# Nanobody recognition of excinuclease ABC subunit B

The target was excinuclease ABC subunit B from Roseobacteraceae, possibly a single domain of it.

Target sequence: MLKPLILLLTALTLTACTPLQNCTYRATRDFRALEHDIRETEEALSRGYRIERRTVPRRIFTTCVRRDPATQKPITFPCRDTVFRTETIRIPINRAVEARKLAEYRAALPAAQARAVAGTRQCEAAYPEDA

Starting nanobody, numbered sequentially along the chain: QVQLQESGGGLVQSGGSLRLSCAASRNISSFYRMGWYRQAPGNQRELVASISFVGVINYVDSVKGRFTISRDIAENTVYLQMNSLNPEDTAVYYCKGRPWFGSPSETYWGKGTQVTVSS

Predicted starting complex, target first:
């Protein structure tokens, strides 16, 4: 009985898109990921570090309210809470390692592009309504 | 909000050339397909040329060999080079962008640029 829930969740993500959009997005997935990796590696080599964004819990001091048992009036007191923050982290690089990664990504790019082109043409043949 | 702005239209003699530009207010990689459409008075808007994210190009038959669509991702611009123009090419030319996500109603159009070809 778990499959119906999974299908419902995937249906919600697809309701705004046409079949051509979905087909083309899937067909270009590897190419888009590889271009992203090339760009990230080029930028890392240019600036000397990688950027990573993490959502981390942080303990903060804030003000809470409780009821004074003697007076029944609200009183404030310091308390701790956990909130989630997005942090940008700079990760040092090894330039030789990053240069090797870049060369590997660039070597893979022509084949990924050829598959993306072939897949896009197939999508357009299957869903020709929207050029 | 995405805005598309055409430029490069004007008056040209038959046999002449024009280059249209469509500047986008955000990265054109956010579109899975961009293209040029034209509308002459009394006619429906028709496709002229389109280019996909990966560079797959389509032309209407009447412009094949005369028009060339291209793009510059770094400049967020799509171009239409129009050569060997004739009076039948006279129209308002519109830039269109189709984003990766959204219904067909989320298609983006420019305001258009007039191209007039005199005999």
């Amino acid at each position: 009985m778990l499959k119906p829930l999974i299908l419902l969740l995937t249906a919600l993500t697809l309701t705004a898109c046409t079949p051509l959009q979905n087909c083309t997005y899937r067909a270009t997935r590897d190419f888009r990921a590889l271009e992203h990796d090339i760009r990230e590696t080029e930028e890392a080599l240019s600036r000397g570090y990688r950027i990573e964004r993490r959502t981390v819990p942080r303990r903060i001091f804030t003000t809470c309210v409780r009821r004074d048992p003697a007076t029944q009036k609200p009183i404030t007191f310091p308390c701790r809470d956990t909130v989630f923050r997005t942090e940008t982290i700079r990760i040092p690089i090894n330039r030789a390692v990053e240069a090797r990664k870049l060369a590997e990504y660039r070597a893979a790019l022509p084949a990924a592009q050829a598959r993306a082109v072939a897949g896009t043409r197939q999508c357009e043949a299957a869903y020709p309504e929207d050029a | 909000q995405v805005q598309l702005q055409e430029s490069g239209g004007g008056l040209v003699q038959s046999g002449g050339s024009l280059r249209l530009s469509c500047a986008a207010s955000r990265n054109i990689s956010s579109f899975y397909r961009m293209g040029w459409y034209r509308q002459a008075p009394g006619n429906q808007r028709e496709l002229v040329a389109s280019i996909s994210f990966v560079g797959v190009i389509n032309y209407v038959d009447s412009v094949k060999g005369r028009f060339t669509i291209s793009r510059d991702i770094a400049e967020n611009t799509v171009y239409l080079q129009m050569n060997s123009l004739n009076p039948e090419d006279t129209a308002v030319y519109y830039c269109k962008g189709r984003p990766w996500f959204g219904s067909p109603s989320e298609t983006y159009w420019g305001k258009g640029t007039q191209v007039t070809v005199s005999s």

All structures and changes in binding described here were computed, and none was measured in the laboratory.

## 1. F101I

The first replacement, F101I, removed a ring in the nanobody's CDR3 that lay against target Y25. Applied to the starting design, which served as the initial baseline, it was predicted to disfavor binding.

The variant had no reliable docking arrangement and was set aside. Isoleucine, branched close to the backbone, was probably a poor substitute for a flat ring beside the tyrosine.

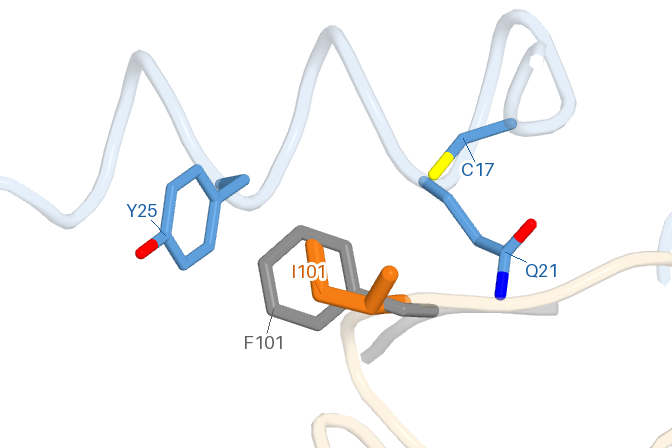
F101I beside target C17, Q21 and Y25, with the old side chain in gray, the new one in orange and target residues in blue. These views use one predicted model apiece and draw its polar contacts as dashes; the text follows the consensus of the predictions, so the two can differ.

## 2. K96I

K96, at the base of CDR3, had no consistent contact with the target. Once K96I was in the sequence, predicted affinity was lower, and the baseline stood.

No dependable complex emerged, and direct contacts did not explain why. The lysine may have supported the loop or complemented the target's nearby negative charge.

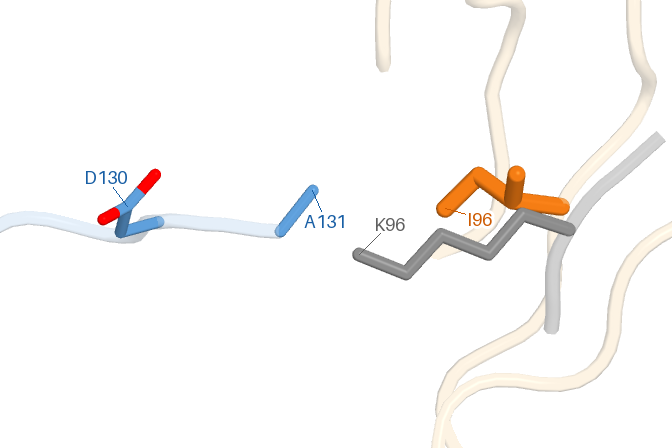
K96I with target D130 and A131.

## 3. S52D

S52 in CDR2 only grazed target T120. In the prediction, the S52D variant looked like a worse binder than the baseline and was dropped.

Its position on the target was uncertain. Aspartate may have brought an unwelcome negative charge close to target E124.

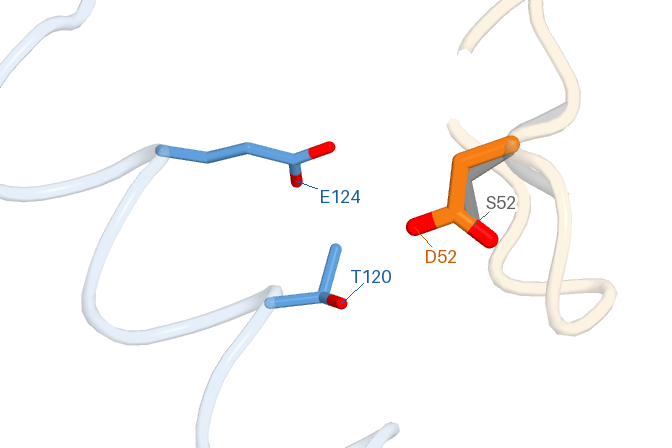
S52D, overlaid on the earlier design's pose, with target T120 and E124.

## 4. F101L

F101L again replaced the CDR3 ring that rested on target Y25. The variant was expected to bind more weakly than the baseline, which was retained.

Like isoleucine, leucine yielded no trustworthy placement. Moving the branch outward did not help, suggesting that hydrophobicity alone was insufficient here.

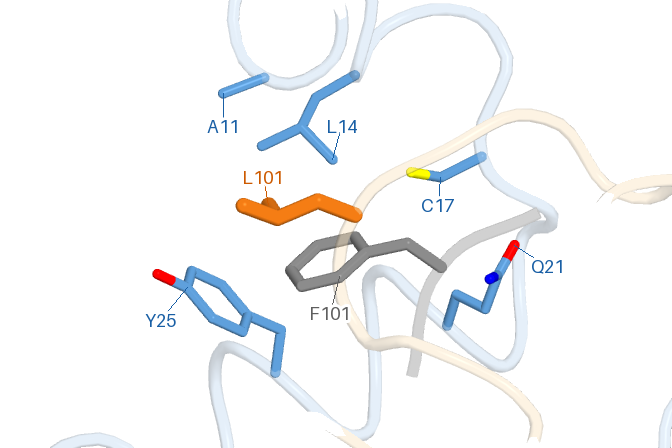
F101L with target L14, C17, Q21 and Y25.

## 5. V54P

V54 in CDR2 sat among the target's helical residues T28, F31, A116, V117 and T120. With V54P in the binder, predicted affinity rose sharply, and this variant became the baseline.

Proline kept the packing with T28, F31, A116 and V117, while its backbone formed a hydrogen bond to target Q113. The backbone of framework residue I73 also gained one to target R39. Proline restricts backbone rotation, so it probably held CDR2 in a suitable shape while still offering a compact nonpolar surface.

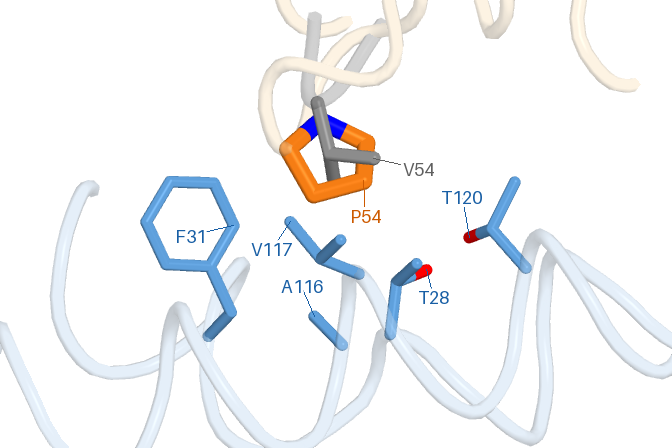
V54P among target T28, F31, A116, V117 and T120.

## 6. F53K

F53 in CDR2 lay across target F31, R32 and E35. Applied to the baseline, F53K disfavored binding in the model and was not kept.

Lysine still touched F31 and formed a salt bridge with E35, but lost R32. The binder's I73 bond to target R39 and its P104 contact with target T18 also disappeared. An exposed ion pair, competing with water, apparently could not repay the loss of a broad aromatic face.

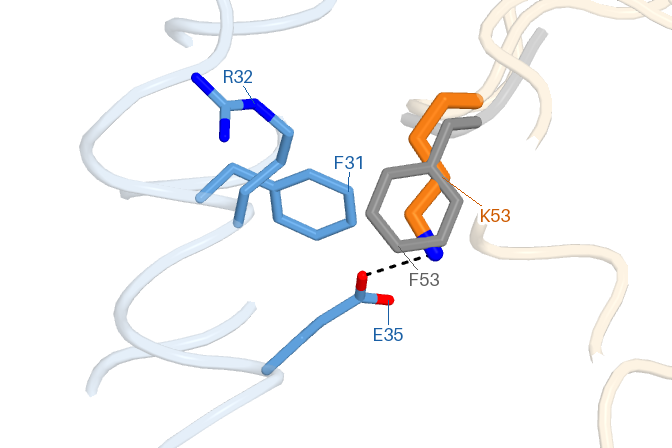
F53K with target F31, R32 and E35.

## 7. P54L

P54 nestled against target T28, F31, A116 and V117 and hydrogen-bonded to Q113 through its backbone. Once P54L was introduced, computed affinity was far lower, so proline stayed.

The variant could not be placed with confidence. Leucine probably both crowded the site and released the constraint on the loop.

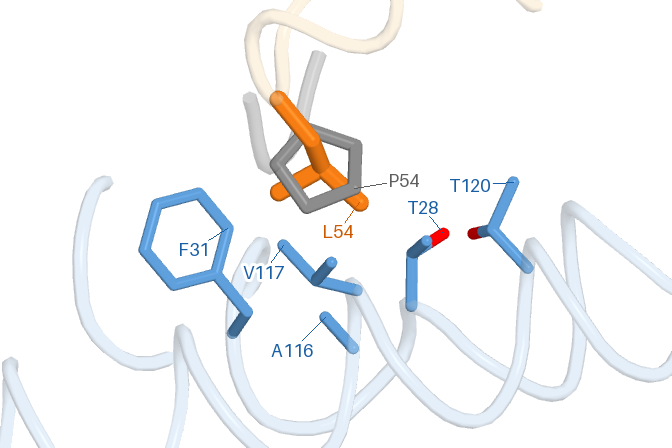
P54L among target T28, F31, A116, V117 and T120.

## 8. W100R

W100 in CDR3 covered target T24, Y25, T28 and R32, with a backbone hydrogen bond to Q21. The modelled W100R variant looked like a much worse binder than the baseline and was discarded.

No convincing pose remained. This stretch of helix seemed to favor an aromatic ring, and arginine would also have brought a like charge near target R32.

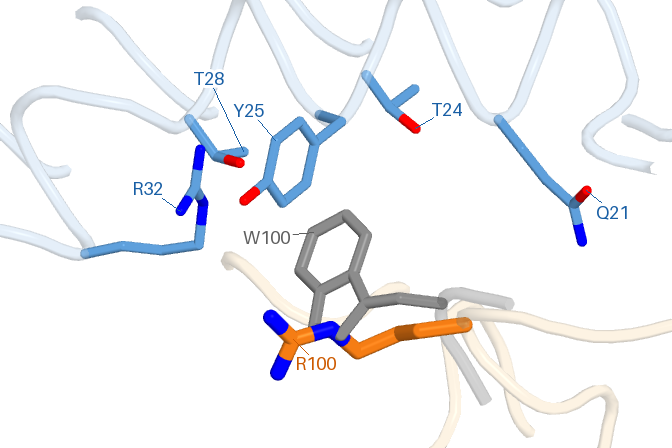
W100R with target Q21, T24, Y25, T28 and R32.

## 9. R33Y

R33 in CDR1 formed a salt bridge with target E124. The R33Y variant was expected to bind far more weakly than the baseline, and arginine was retained.

Docking became unreliable. Tyrosine can donate a hydrogen bond but offers no positive charge, so the ion pair was probably an important anchor.

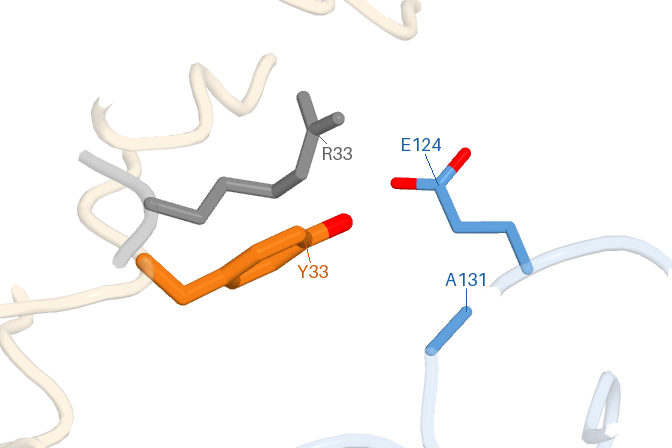
R33Y with target E124 and A131.

## 10. F101R

In the baseline, F101 contacted target C17 and Y25. When the binder carried F101R, its predicted affinity rose, making this the new baseline.

Arginine kept the C17 contact but not that with Y25, and the binder's Y32 gained packing against target T24. These contacts did not fully explain the gain. A long, flexible side chain with a polar tip may have suited this partly polar site and let neighboring residues settle.

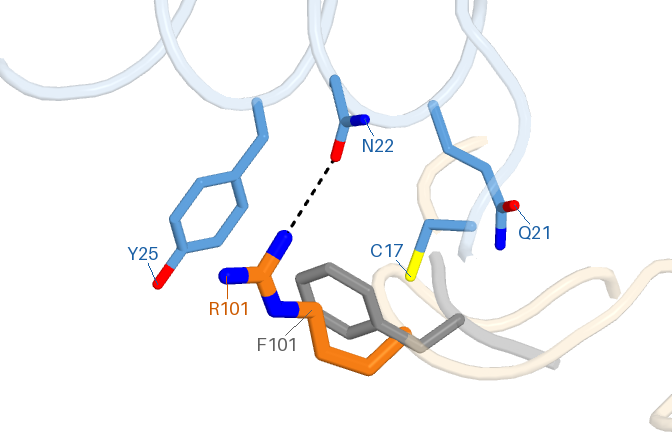
F101R with target C17, Q21, N22 and Y25.

## 11. V56I

V56 in CDR2 rested against target V117, T120 and R121. Applied to the baseline, V56I was predicted to disfavor binding strongly and was not adopted.

Isoleucine touched the same residues, but the binder's Y32 lost target L20 and T24, and the G102 backbone lost its hydrogen bond to target Q21. In this sequence, the extra carbon may have shifted the nanobody enough to loosen distant contacts.

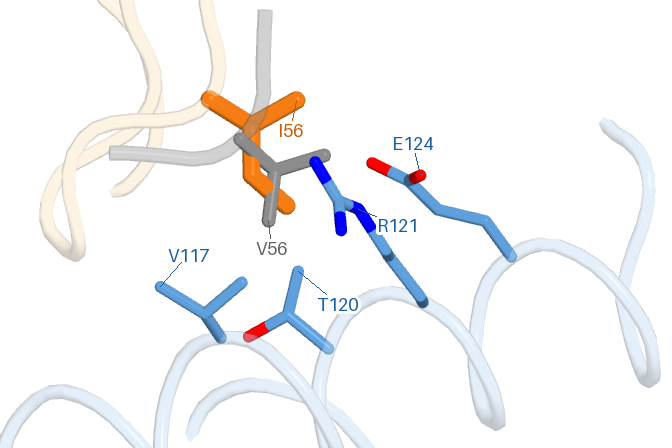
V56I with target V117, T120, R121 and E124.

## 12. F53L

F53L replaced the CDR2 ring spanning target F31, R32 and E35. Once it was in the sequence, modelled affinity was much lower, leaving the baseline unchanged.

Leucine reached F31 and R32 but not E35. The binder also lost the hydrogen bond from N27 to target R39 and the packing of Y32 against target L20 and T24. Together with the lysine result, this suggested that the site favored the breadth and flatness of a ring.

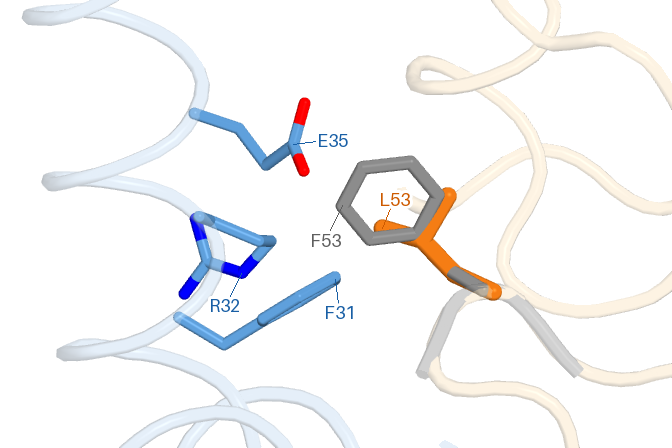
F53L with target F31, R32 and E35.

## 13. R101Y

R101 in CDR3 lay against target C17. By prediction, the R101Y variant looked like a far worse binder than the baseline and was rejected.

Tyrosine contacted both C17 and Y25, and the binder's W100 backbone gained a hydrogen bond to target Q21. However, G102 lost its own bond to Q21, and Y32 parted from target L20 and T24. The rigid ring probably gained local packing at its neighbors' expense.

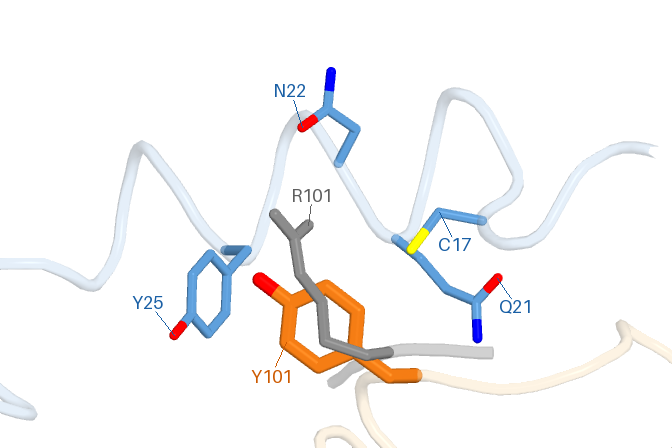
R101Y with target C17, Q21, N22 and Y25.

## 14. F53P, P54G, P99A and W100T

This variant combined F53P and P54G in CDR2 with P99A and W100T in CDR3. F53 had contacted target F31, R32 and E35, while P54 had lain among T28, F31, A116, V117 and T120 and bonded to Q113. The P99 backbone had hydrogen-bonded to target Q21, and W100 had covered T24, Y25, T28 and R32. The variant was expected to bind far more weakly than the baseline and was not carried forward.

It had no credible pose. Removing aromatic surface while altering both loops' flexibility was a plausible cause, but no single replacement could be blamed.

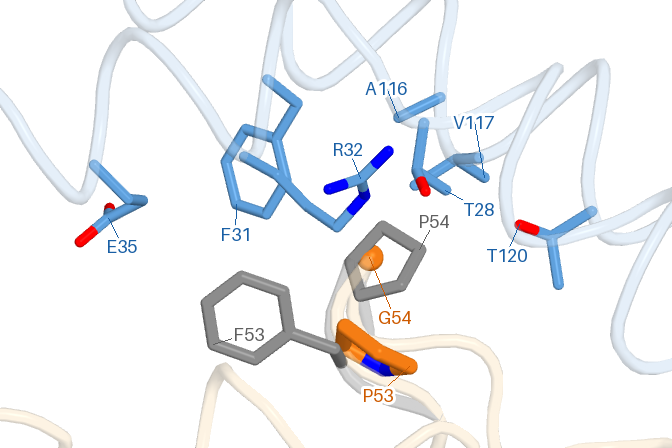
P54G and F53P, overlaid on the earlier design's pose, with target T28, F31, R32, E35, A116, V117 and T120.

## 15. G102T

G102 in CDR3 made a backbone hydrogen bond to target Q21. With G102T in the binder, predicted affinity fell steeply, and glycine was kept.

Threonine lacked that bond and merely brushed target A16 and C17. Binder N58 gained a hydrogen bond to target E124, K96 gained one to the backbone of target A131, and P104 met target A16, while I73 lost its bond to target R39. A branched side chain probably forced the loop out of a shape that glycine allowed, and the new contacts did not compensate.

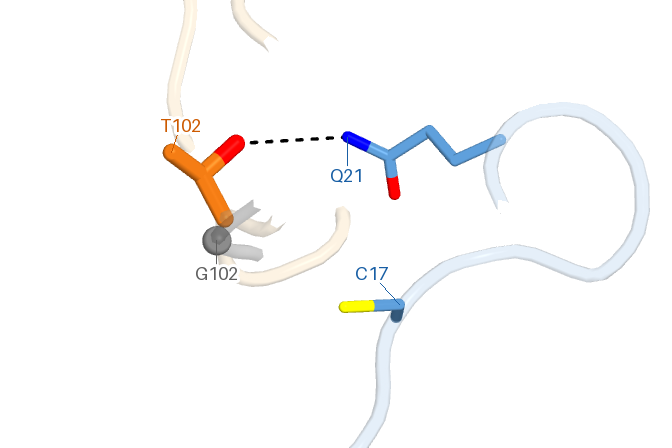
G102T with target C17 and Q21.

## 16. R101V

R101V shortened the CDR3 side chain that contacted target C17. Applied to the baseline, it disfavored binding in the calculation, so arginine remained.

Valine only skimmed target C17 and Q21, and the binder lost both the Y32 contact with target T24 and the G102 bond to target Q21. It probably lacked arginine's reach and polarity, in keeping with the other branched aliphatic residues tried here.

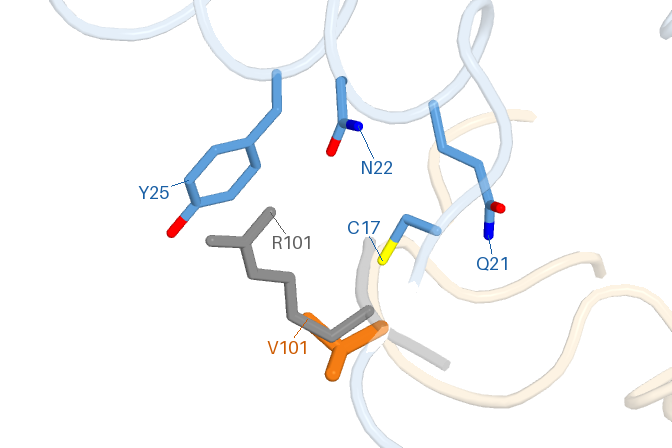
R101V with target C17, Q21, N22 and Y25.

## 17. Y32S, V56I, P99M and W100Y

This variant combined Y32S in CDR1, V56I in CDR2, and P99M and W100Y in CDR3. Y32 had touched target L20, Q21 and T24, and V56 had touched V117, T120 and R121. P99 had made a backbone hydrogen bond to target Q21, and W100 had lain along T24, Y25, T28 and R32. Once these replacements were in the sequence, predicted affinity was higher, and all were carried into the new baseline.

S32 made no lasting contact, M99 only grazed target Q21, and I56 kept valine's partners. Y100 preserved tryptophan's packing and added a hydrogen bond to target T28. Framework I73 exchanged its bond to target R39 for packing against E35.

The tyrosine's new bond may have helped, but no replacement could be credited alone. V56I, unfavorable by itself, was accommodated here, perhaps because the Y32 contacts it had disturbed were no longer needed.

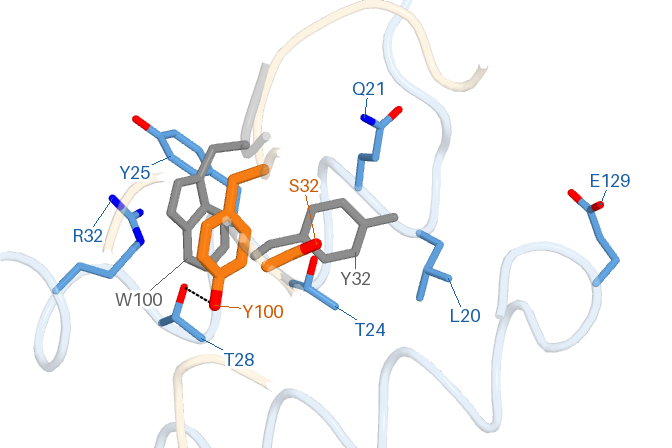
W100Y and Y32S with target L20, Q21, T24, Y25, T28 and R32.

## 18. P54V, I56V, Y100W and R101F

P54V and I56V in CDR2, with Y100W and R101F in CDR3, restored the starting residues at those positions. P54 had contacted target T28, A116 and V117 and bonded to Q113, while I56 had lain against V117, T120 and R121. Y100 had covered target T24, Y25, T28 and R32 and bonded to T28. R101 now rested on target Y25 and hydrogen-bonded to N22. The modelled variant looked like a much worse binder than the baseline and was set aside.

No reliable complex was found. Undoing V54P and F101R, each favorable when introduced alone, probably contributed, although the individual effects could not be separated.

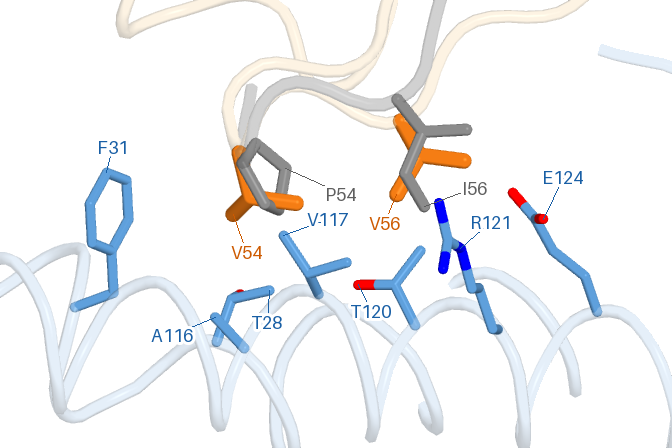
P54V and I56V with target T28, F31, A116, V117, T120, R121 and E124.

## What the target favored

The best design was variant 17, carrying Y32S, V54P, V56I, P99M, W100Y and F101R. Its interface was modelled with confidence, and it was predicted to bind far better than the starting nanobody.

Final sequence: QVQLQESGGGLVQSGGSLRLSCAASRNISSFSRMGWYRQAPGNQRELVASISFPGIINYVDSVKGRFTISRDIAENTVYLQMNSLNPEDTAVYYCKGRMYRGSPSETYWGKGTQVTVSS

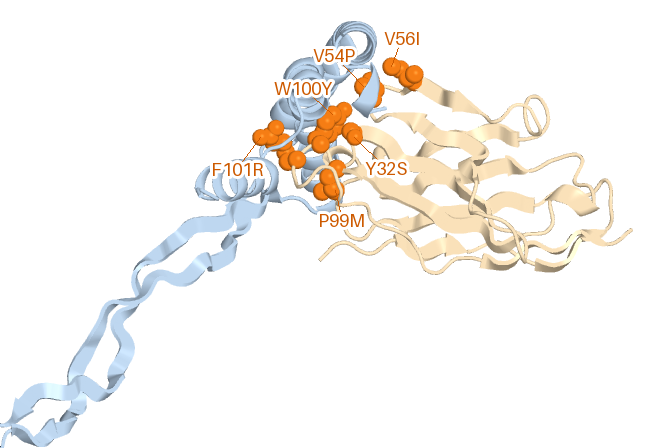
The final complex, with the target in pale blue, the binder in pale orange and side chains that differ from the start as orange spheres.

In CDR2, the predictions favored an aromatic F53 across target F31, R32 and E35, and a compact, rigid P54 against T28, A116 and V117, with its backbone bonded to Q113. Position 56 presented a branched nonpolar side chain to target V117, T120 and R121, but isoleucine was acceptable only alongside other replacements. In CDR1, a positive charge at position 33 was favored opposite target E124.

In CDR3, the predictions favored an aromatic ring at position 100 along target T24, Y25, T28 and R32, the long, polar R101 near N22 and Y25, and a glycine at 102 whose backbone could reach Q21. Binder P104 on target T18 and I73 on target E35 completed the interface, though neither was varied.

The predictions argued against aspartate at binder position 52, lysine or leucine at 53, leucine at 54, arginine at 100, branched aliphatic residues or tyrosine at 101, and threonine at 102. They also favored keeping R33 and K96 over the uncharged replacements tried. A new salt bridge or extra local packing did not pay when contacts elsewhere in the interface were lost.